Interviewer: The target is 30S ribosomal protein S13 from Burkholderiales: MSMAATTKVVSDRELEIAFLGTNFGGADHRKLIEIGVLKKAAGHHCGHTLTRIMIGLKLIGTRGNVLKRGRELLGAAYHELMLNGG

The starting antibody Fv, numbered sequentially along each of its heavy (HC) and light (LC) chains, is: VH: EVQLVESGGGLVKPGGSLRLSCAASGFDDDYLYMHWVRQTPEKRLEWVATINILIDATYFPDSVKGRFTISRDNAKNSLYLQMNSLRAEDTAVYYCARSFDSDDSPAFVGLDVWGQGTTVTVSS VL: DIVMTQTPLSLSVTPGQPASISCKSSQRLVDDKDYNWLNWYLQKPGQSPQLLIYYASKRFSGVPDRFSGSGSGTDFTLKISRVEAEDVGVYYCMQYFKAPITFGGGTKVEIK

Modelled complex:
């Protein structure tokens, strides 16, 4: 049972569909969106394809702004980090 | 009113090629995915292709991978299915379809708009 | 690939009587958010398939309330509380939990 804290925000099924047919086959897709949304929150650039994947997942808006779902994902990721890092 | 209209079907010999077109009109919402689904003479429905229209990523089942490609023309709101190396088992009515999102999930939820279909017959 | 098995293959129903169609999947279709990624479609004679039910139990817009979907995991049911003449056609379940997208074999519903 994989229980990454962010799976309740973006399920594994949603992630699989969002990355379907892309060149990210060897990458950890969940980490990509976690880092990607964090970068957007900090005002940093993300690659074109990943940015559009995050838009499609409704994590960020078309202007690059972090949406409610994106803020929930960051909250879950931060909470998991604090629990694991002690 | 959202409409999808397929065209380009016909009779072709094994080993031949056809290009199907799907003209989209009346779309006023964002959508992420378009699909091709075919129906065999035995009335079985088979998924054939998906394209993510934001990133142009495409995906195919093994039965057609390497023989079929999907492309689109944004200026004409059109989707194309290029079918090469056709076989008798590719005989079917081909539908294009749109999927929709729900408020809870930005991923494909169901195929809410289907075209009328275009018939492809592969026969000697 | 996820195999979708529908029963029965055909169903002959007296008008006004209920009908029930089963769809079983070879794998669970429920995600981490407890959604079941299962659709039901109806294809009336001479027409394209039309969406009836998504998330296993949610009726699509415009679908009469005599249609209901239920089930979770691997076992799903479509019920028609009172079959009408316009309900004749072939019913398909479809999973979209995991690529490749797969359909059930269909259940033909006719009026006797």
């Amino acid at each position: 049972m994989s229980m990454a804290a962010t799976t309740k925000v973006v399920s594994d099924r949603e992630l699989e569909i969002a990355f379907l047919g892309t060149n990210f086959g060897g990458a950890d897709h969940r980490k990509l969106i976690e880092i990607g949304v964090l970068k957007k929150a900090a005002g940093h650039h993300c690659g074109h394809t990943l940015t559009r994947i995050m838009i499609g997942l409704k994590l960020i808006g078309t202007r690059g702004n972090v949406l409610k779902r994106g803020r929930e994902l960051l909250g879950a990721a931060y909470h998991e980090l604090m629990l694991n890092g002690g | 009113e959202v409409q999808l209209v397929e065209s380009g079907g016909g009779l072709v010999k094994p080993g031949g090629s056809l290009r199907l077109s799907c003209a989209a009109s009346g779309f006023d919402d964002d959508y992420l995915y378009m699909h091709w689904v075919r129906q065999t003479p035995e009335k079985r429905l088979e998924w054939v292709a998906t394209i993510n229209i934001l990133i142009d990523a495409t995906y195919f089942p093994d039965s057609v991978k390497g023989r079929f490609t999907i492309s689109r023309d944004n200026a004409k709101n059109s989707l194309y299915l290029q079918m090469n190396s056709l076989r008798a088992e590719d005989t079917a009515v081909y539908y294009c379809a749109r999927s929709f999102d729900s408020d809870d999930s930005p991923a494909f939820v169901g195929l809410d708009v289907w075209g009328q279909g275009t018939t492809v017959t592969v026969s000697s | 690939d996820i195999v979708m098995t529908q029963t029965p293959l055909s169903l002959s129903v007296t008008p006004g009587q209920p009908a029930s169609i089963s769809c079983k999947s070879s794998q669970r279709l429920v995600d981490d958010k407890d959604y079941n990624w299962l659709n039901w479609y109806l294809q009336k004679p001479g027409q394209s398939p039309q969406l009836l039910i998504y998330y296993a139990s949610k009726r699509f817009s415009g679908v009469p309330d005599r249609f209901s979907g239920s089930g979770s995991g691997t076992d799903f049911t479509l019920k028609i509380s009172r079959v009408e003449a316009e309900d004749v056609g072939v019913y398909y379940c479809m999973q979209y939990f995991k690529a490749p997208i797969t359909f059930g074999g269909g259940t033909k519903v006719e009026i006797k």

All structures and binding effects here are model predictions, so experiments might show something different.

What's the binding verdict on HC Tyr33Val with HC Pro106Thr?

Designer: Unfavorable: predicted binding is far weaker. In the parent, HC Tyr33 in CDR-H1 rests on target Ile17 and hydrogen-bonds to its backbone, while HC Pro106 in CDR-H3 nestles against target Leu57, Lys58 and Arg69. The mutant has no reliable placement, so neither edit can be singled out.

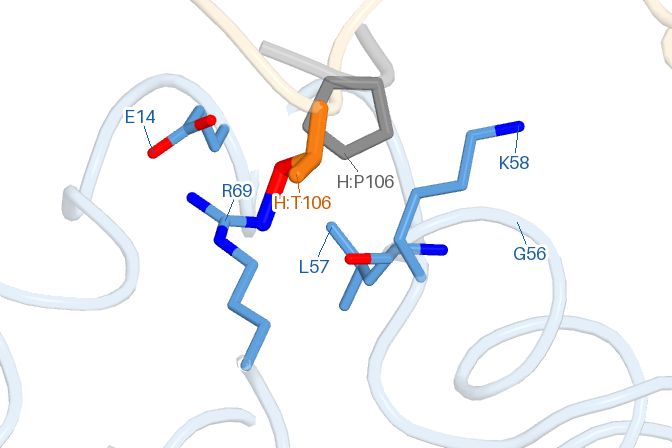
HC Pro106Thr, with the old side chain gray, the new one orange, and target Glu14, Leu57, Lys58 and Arg69 blue. Each close-up shows one of several predicted models, with close polar atoms joined by dashes; only those that persist from model to model count as bonds in the text.

Interviewer: Does HC Pro106Ile with LC Asp31Tyr outperform the parent?

Designer: No, it is predicted to underperform badly. LC Asp31 in CDR-L1 normally touches target Ser11. Both replacements are bulkier, but the modelled complex is too uncertain to show whether crowding matters.

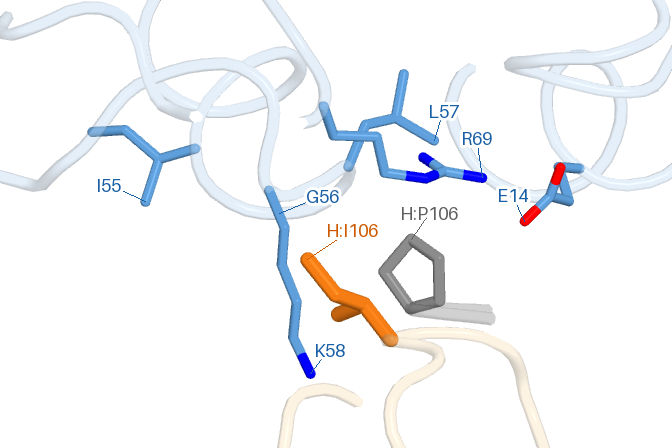
HC Pro106Ile overlaid on the parent's pose, near target Leu57, Lys58 and Arg69.

Interviewer: Would HC Leu54Phe with HC Pro106Ser be worth keeping?

Designer: No, predicted binding declines steeply. HC Leu54 in CDR-H2 only grazes target Arg52 and Gly56. The mutant enlarges that side chain and removes proline's backbone constraint, but yields no trustworthy structure to explain the loss.

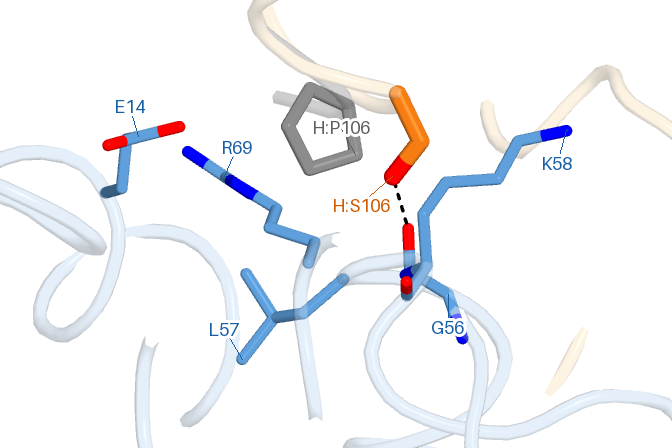
HC Pro106Ser beside target Leu57, Lys58 and Arg69.

Interviewer: Characterise the outcome of HC Leu54Ile with LC Asp31Asn.

Designer: Severely impaired binding is predicted. One edit moves a branch and the other removes a charge. The parent's modest contacts there don't explain such a drop, and the mutant's position is unresolved.

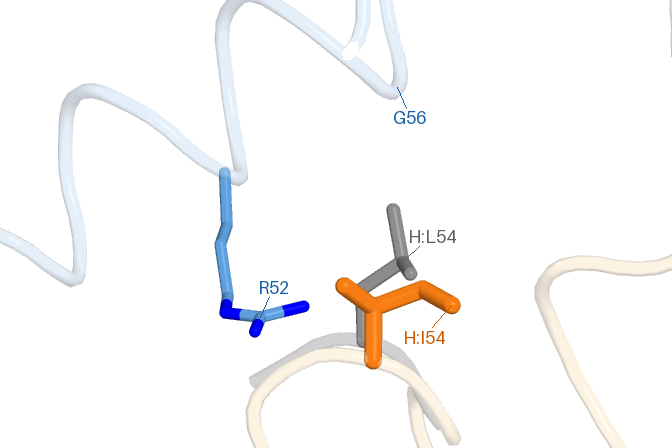
HC Leu54Ile overlaid on the parent's pose, near target Arg52 and Gly56.

Interviewer: What's the verdict on HC Asn52Phe alone?

Designer: Unfavorable: far weaker computed binding. This CDR-H2 asparagine just brushes target Ala18. There may be no room for an aromatic ring, though no dependable pose confirms that.

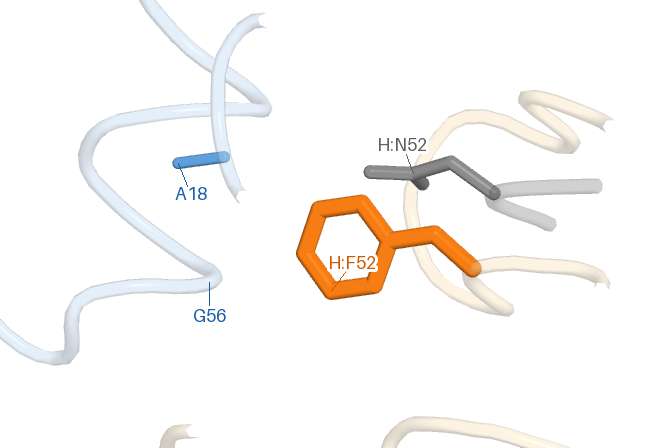
HC Asn52Phe with target Ala18 and Gly56.

Interviewer: Does HC Pro106Ser with LC Trp37Val beat the parent?

Designer: No, they are predicted to perform alike. The serine keeps target Leu57 and hydrogen-bonds to target Glu14 through both backbone and side chain, while the valine in CDR-L1 still meets target Arg13. The new bonds may offset losses, including the contacts with target Lys58 and Arg69 and the bond from HC Ser105 to target Glu14. The starting design remains the parent.

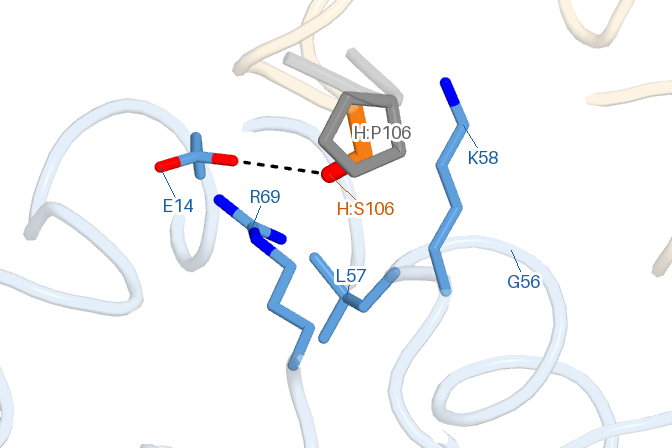
HC Pro106Ser with target Glu14, Leu57, Lys58 and Arg69.

Interviewer: Would LC Tyr96Ile be worth adopting?

Designer: Yes, predicted binding improves, and this becomes the parent. This CDR-L3 position keeps its backbone hydrogen bond to target Arg13 but stops packing against it, and HC Ser105 loses its bond to target Glu14. Those contacts don't explain the gain; perhaps the smaller side chain fits the loop better.

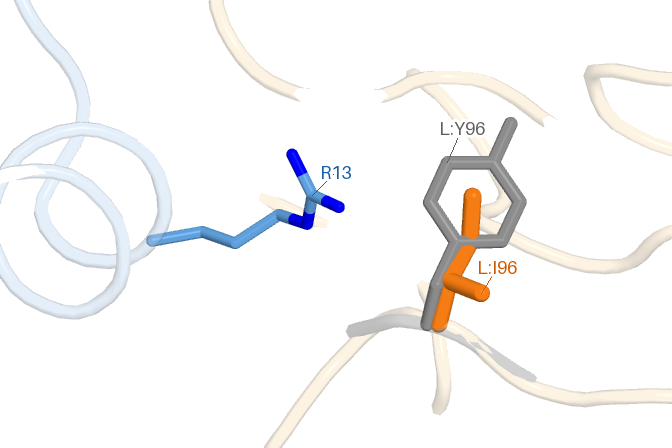
LC Tyr96Ile beside target Arg13.

Interviewer: Characterise HC Leu32Gln with LC Lys98Arg.

Designer: Improved binding is predicted, and both edits carry forward. In CDR-H1, glutamine keeps leucine's contact with target Gly56 and adds a hydrogen bond to its backbone. In CDR-L3, arginine forms a salt bridge with target Glu16, which lysine hardly reached. Either new polar contact could account for the gain.

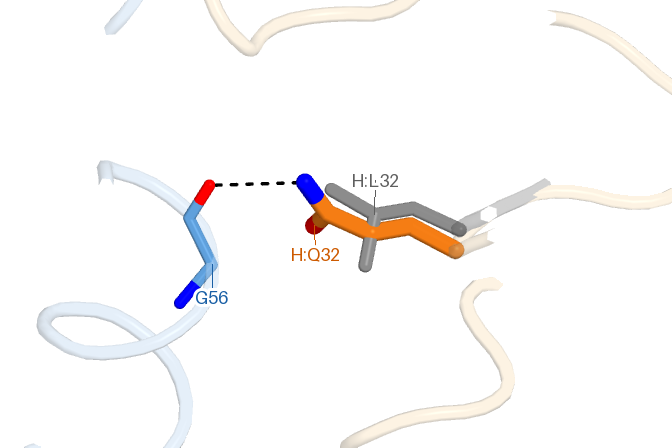
HC Leu32Gln beside target Gly56.

Interviewer: What's the verdict on HC Asn52Val with LC Phe97Glu?

Designer: Unfavorable: much weaker predicted binding. LC Phe97 lies against target Arg13 in the parent. Glutamate offers an opposite charge but gives up the ring, while valine removes a polar group near target Ala18. Without a credible pose, either could be responsible.

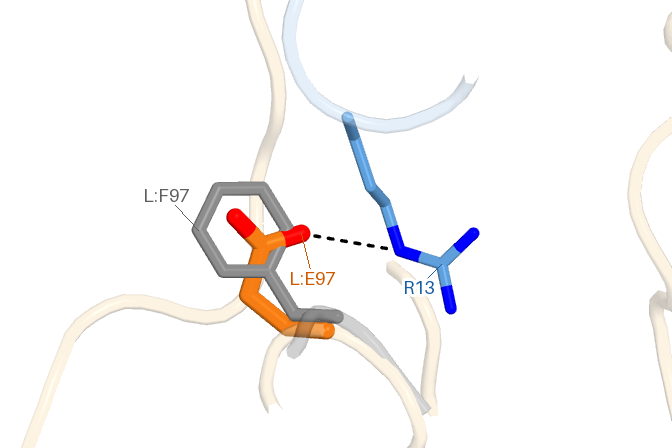
LC Phe97Glu beside target Arg13.

Interviewer: Does HC Pro106Asn with LC Asp31Gln outperform the parent?

Designer: No, it falls far behind in the predictions. The edits replace the well-packed proline and an aspartate that now hydrogen-bonds to target Ser11. Where the new amides sit is uncertain.

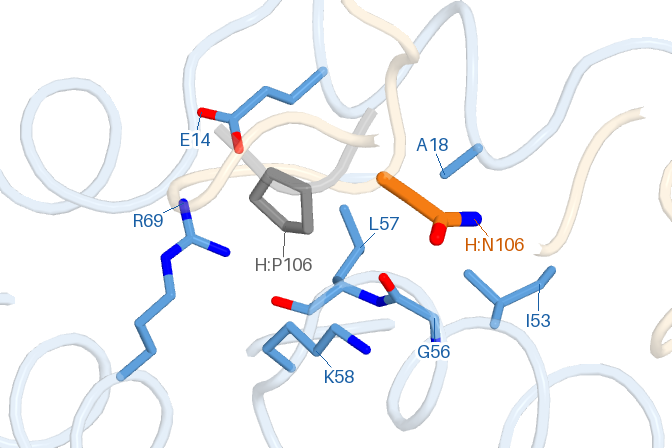
HC Pro106Asn overlaid on the parent's pose, near target Glu14, Leu57, Lys58 and Arg69.

Interviewer: Would LC Lys33Leu with LC Ile96Trp be worth keeping?

Designer: No, computed binding declines. LC Lys33 in CDR-L1 forms a salt bridge with target Glu14 and hydrogen-bonds to the backbone of target Val9; leucine does neither. HC Pro106 also loses its packing. The tryptophan reaches target Ile17 and HC Asp101 pairs with target Lys58, apparently without making up the difference.

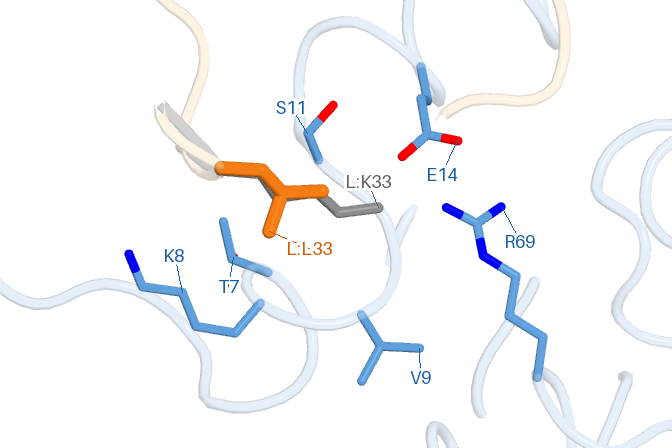
LC Lys33Leu among target Lys8, Val9, Ser11 and Glu14.

Interviewer: Characterise HC Leu54Phe with HC Ser105Ala.

Designer: Predicted binding is essentially unchanged, so the parent stays. Phenylalanine retains the backbone hydrogen bond that leucine now makes to target Arg52 and adds contact with target Ile55 and Gly56. Alanine touches target Glu14 as serine did. The extra packing brings no evident benefit.

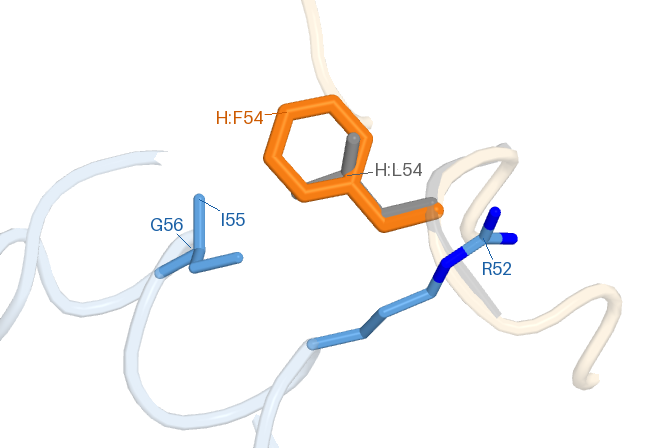
HC Leu54Phe with target Arg52, Ile55 and Gly56.

Interviewer: What's the verdict on LC Trp37Met?

Designer: Indifferent: no real predicted change, and it isn't kept. Methionine still leans on target Arg13, which LC Asp31 now touches too. As the earlier valine also suggested, an aromatic ring seems optional here.

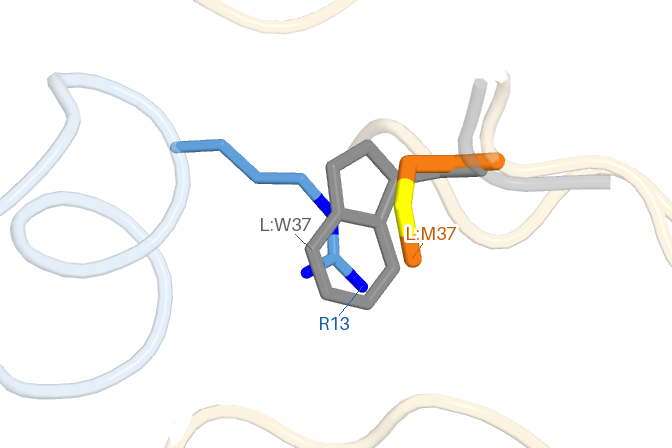
LC Trp37Met beside target Arg13.

Interviewer: Does HC Ser105Asn with LC Ile101Leu outperform the parent?

Designer: Yes, it is predicted to, and both edits are kept. The contacts don't say why. Asparagine in CDR-H3 only skims target Glu14, neither residue at LC position 101 in CDR-L3 steadily touches the target, and HC Tyr33 loses its hydrogen bond to target Ile17.

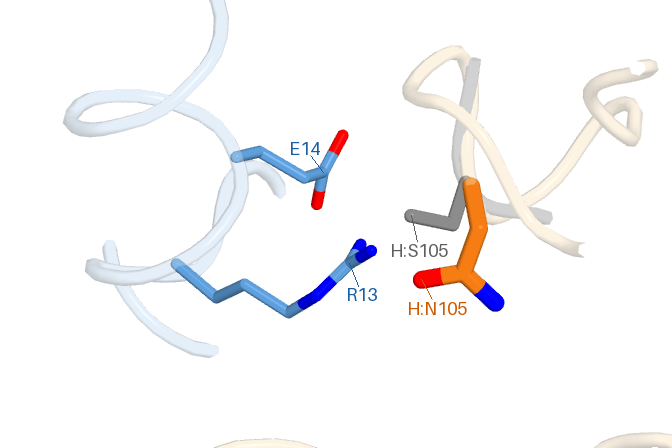
HC Ser105Asn near target Arg13 and Glu14.

Interviewer: Would HC Gln32Tyr with LC Lys33Val be worth adopting?

Designer: No, predicted binding drops sharply. Tyrosine still covers target Gly56, but valine retains only target Lys8, losing Val9, Ser11 and the Glu14 salt bridge. Other contacts with target Asp12, Arg13 and Ile17 also go. This again suggests that the lysine's reach and charge matter, though it isn't changed alone.

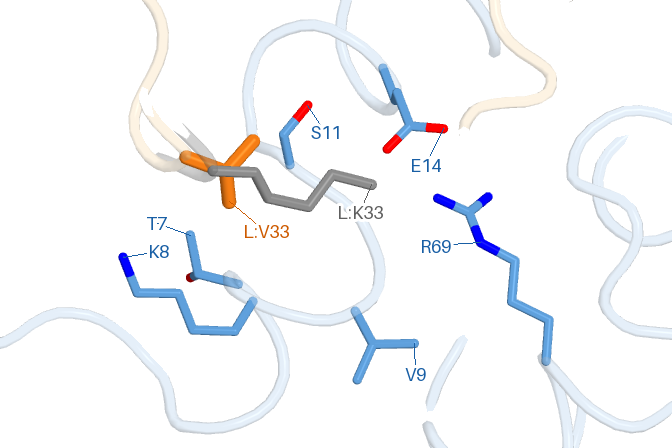
LC Lys33Val among target Lys8, Val9, Ser11 and Glu14.

Interviewer: Characterise HC Leu54Tyr with HC Pro106Asp.

Designer: Impaired binding is predicted. Tyrosine makes the same contacts as the tolerated phenylalanine. Aspartate abandons proline's three partners and sits beside target Glu14, where like charges probably repel. Regaining the HC Tyr33 hydrogen bond and HC Asp101 salt bridge doesn't appear to compensate.

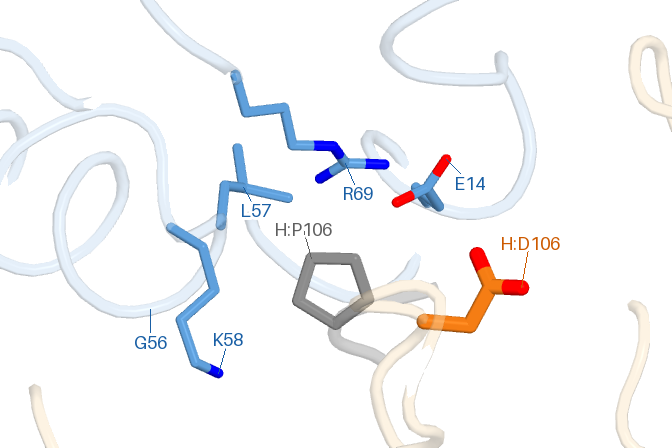
HC Pro106Asp with target Glu14, Leu57, Lys58 and Arg69.

Interviewer: Which design ranks best overall?

Designer: The one carrying HC Leu32Gln and Ser105Asn with LC Tyr96Ile, Lys98Arg and Ile101Leu. It has a confidently modelled interface and far better predicted binding than the start: VH: EVQLVESGGGLVKPGGSLRLSCAASGFDDDYQYMHWVRQTPEKRLEWVATINILIDATYFPDSVKGRFTISRDNAKNSLYLQMNSLRAEDTAVYYCARSFDSDDNPAFVGLDVWGQGTTVTVSS VL: DIVMTQTPLSLSVTPGQPASISCKSSQRLVDDKDYNWLNWYLQKPGQSPQLLIYYASKRFSGVPDRFSGSGSGTDFTLKISRVEAEDVGVYYCMQIFRAPLTFGGGTKVEIK

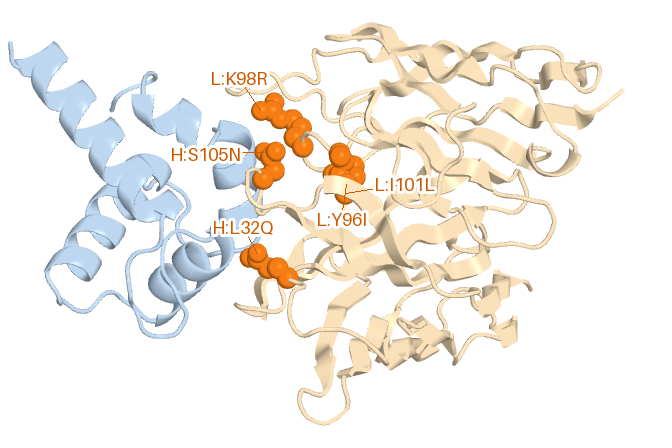
The final complex, with the target pale blue, the binder pale orange, and side chains that differ from the start as orange spheres.

Interviewer: What does this target want from a binder?

Designer: The predictions favor long, positive side chains facing its glutamates: LC Lys33 for target Glu14 and LC Arg98 for target Glu16. Target Arg13 takes backbone hydrogen bonds from HC Phe108, LC Ile96 and LC Phe97, with isoleucine preferred over tyrosine at LC 96.

Nonpolar packing supplies much of the rest. HC Tyr33, Ala107 and Phe108 meet target Ile17, HC Tyr59 and LC Ala99 meet target Leu20, and HC Ile55 lies on target Thr49, Arg52 and Ile53. Nearby, HC Gln32 covers target Gly56 and HC Pro106 spans target Leu57, Lys58 and Arg69.

LC position 37 appears tolerant. The predictions argue against phenylalanine at HC 52 and, less surely because the edits are paired, against nonpolar residues at LC 33 or acidic ones at LC 97 and HC 106. Proline is the safest choice at HC 106, where only serine, in one pairing, holds level.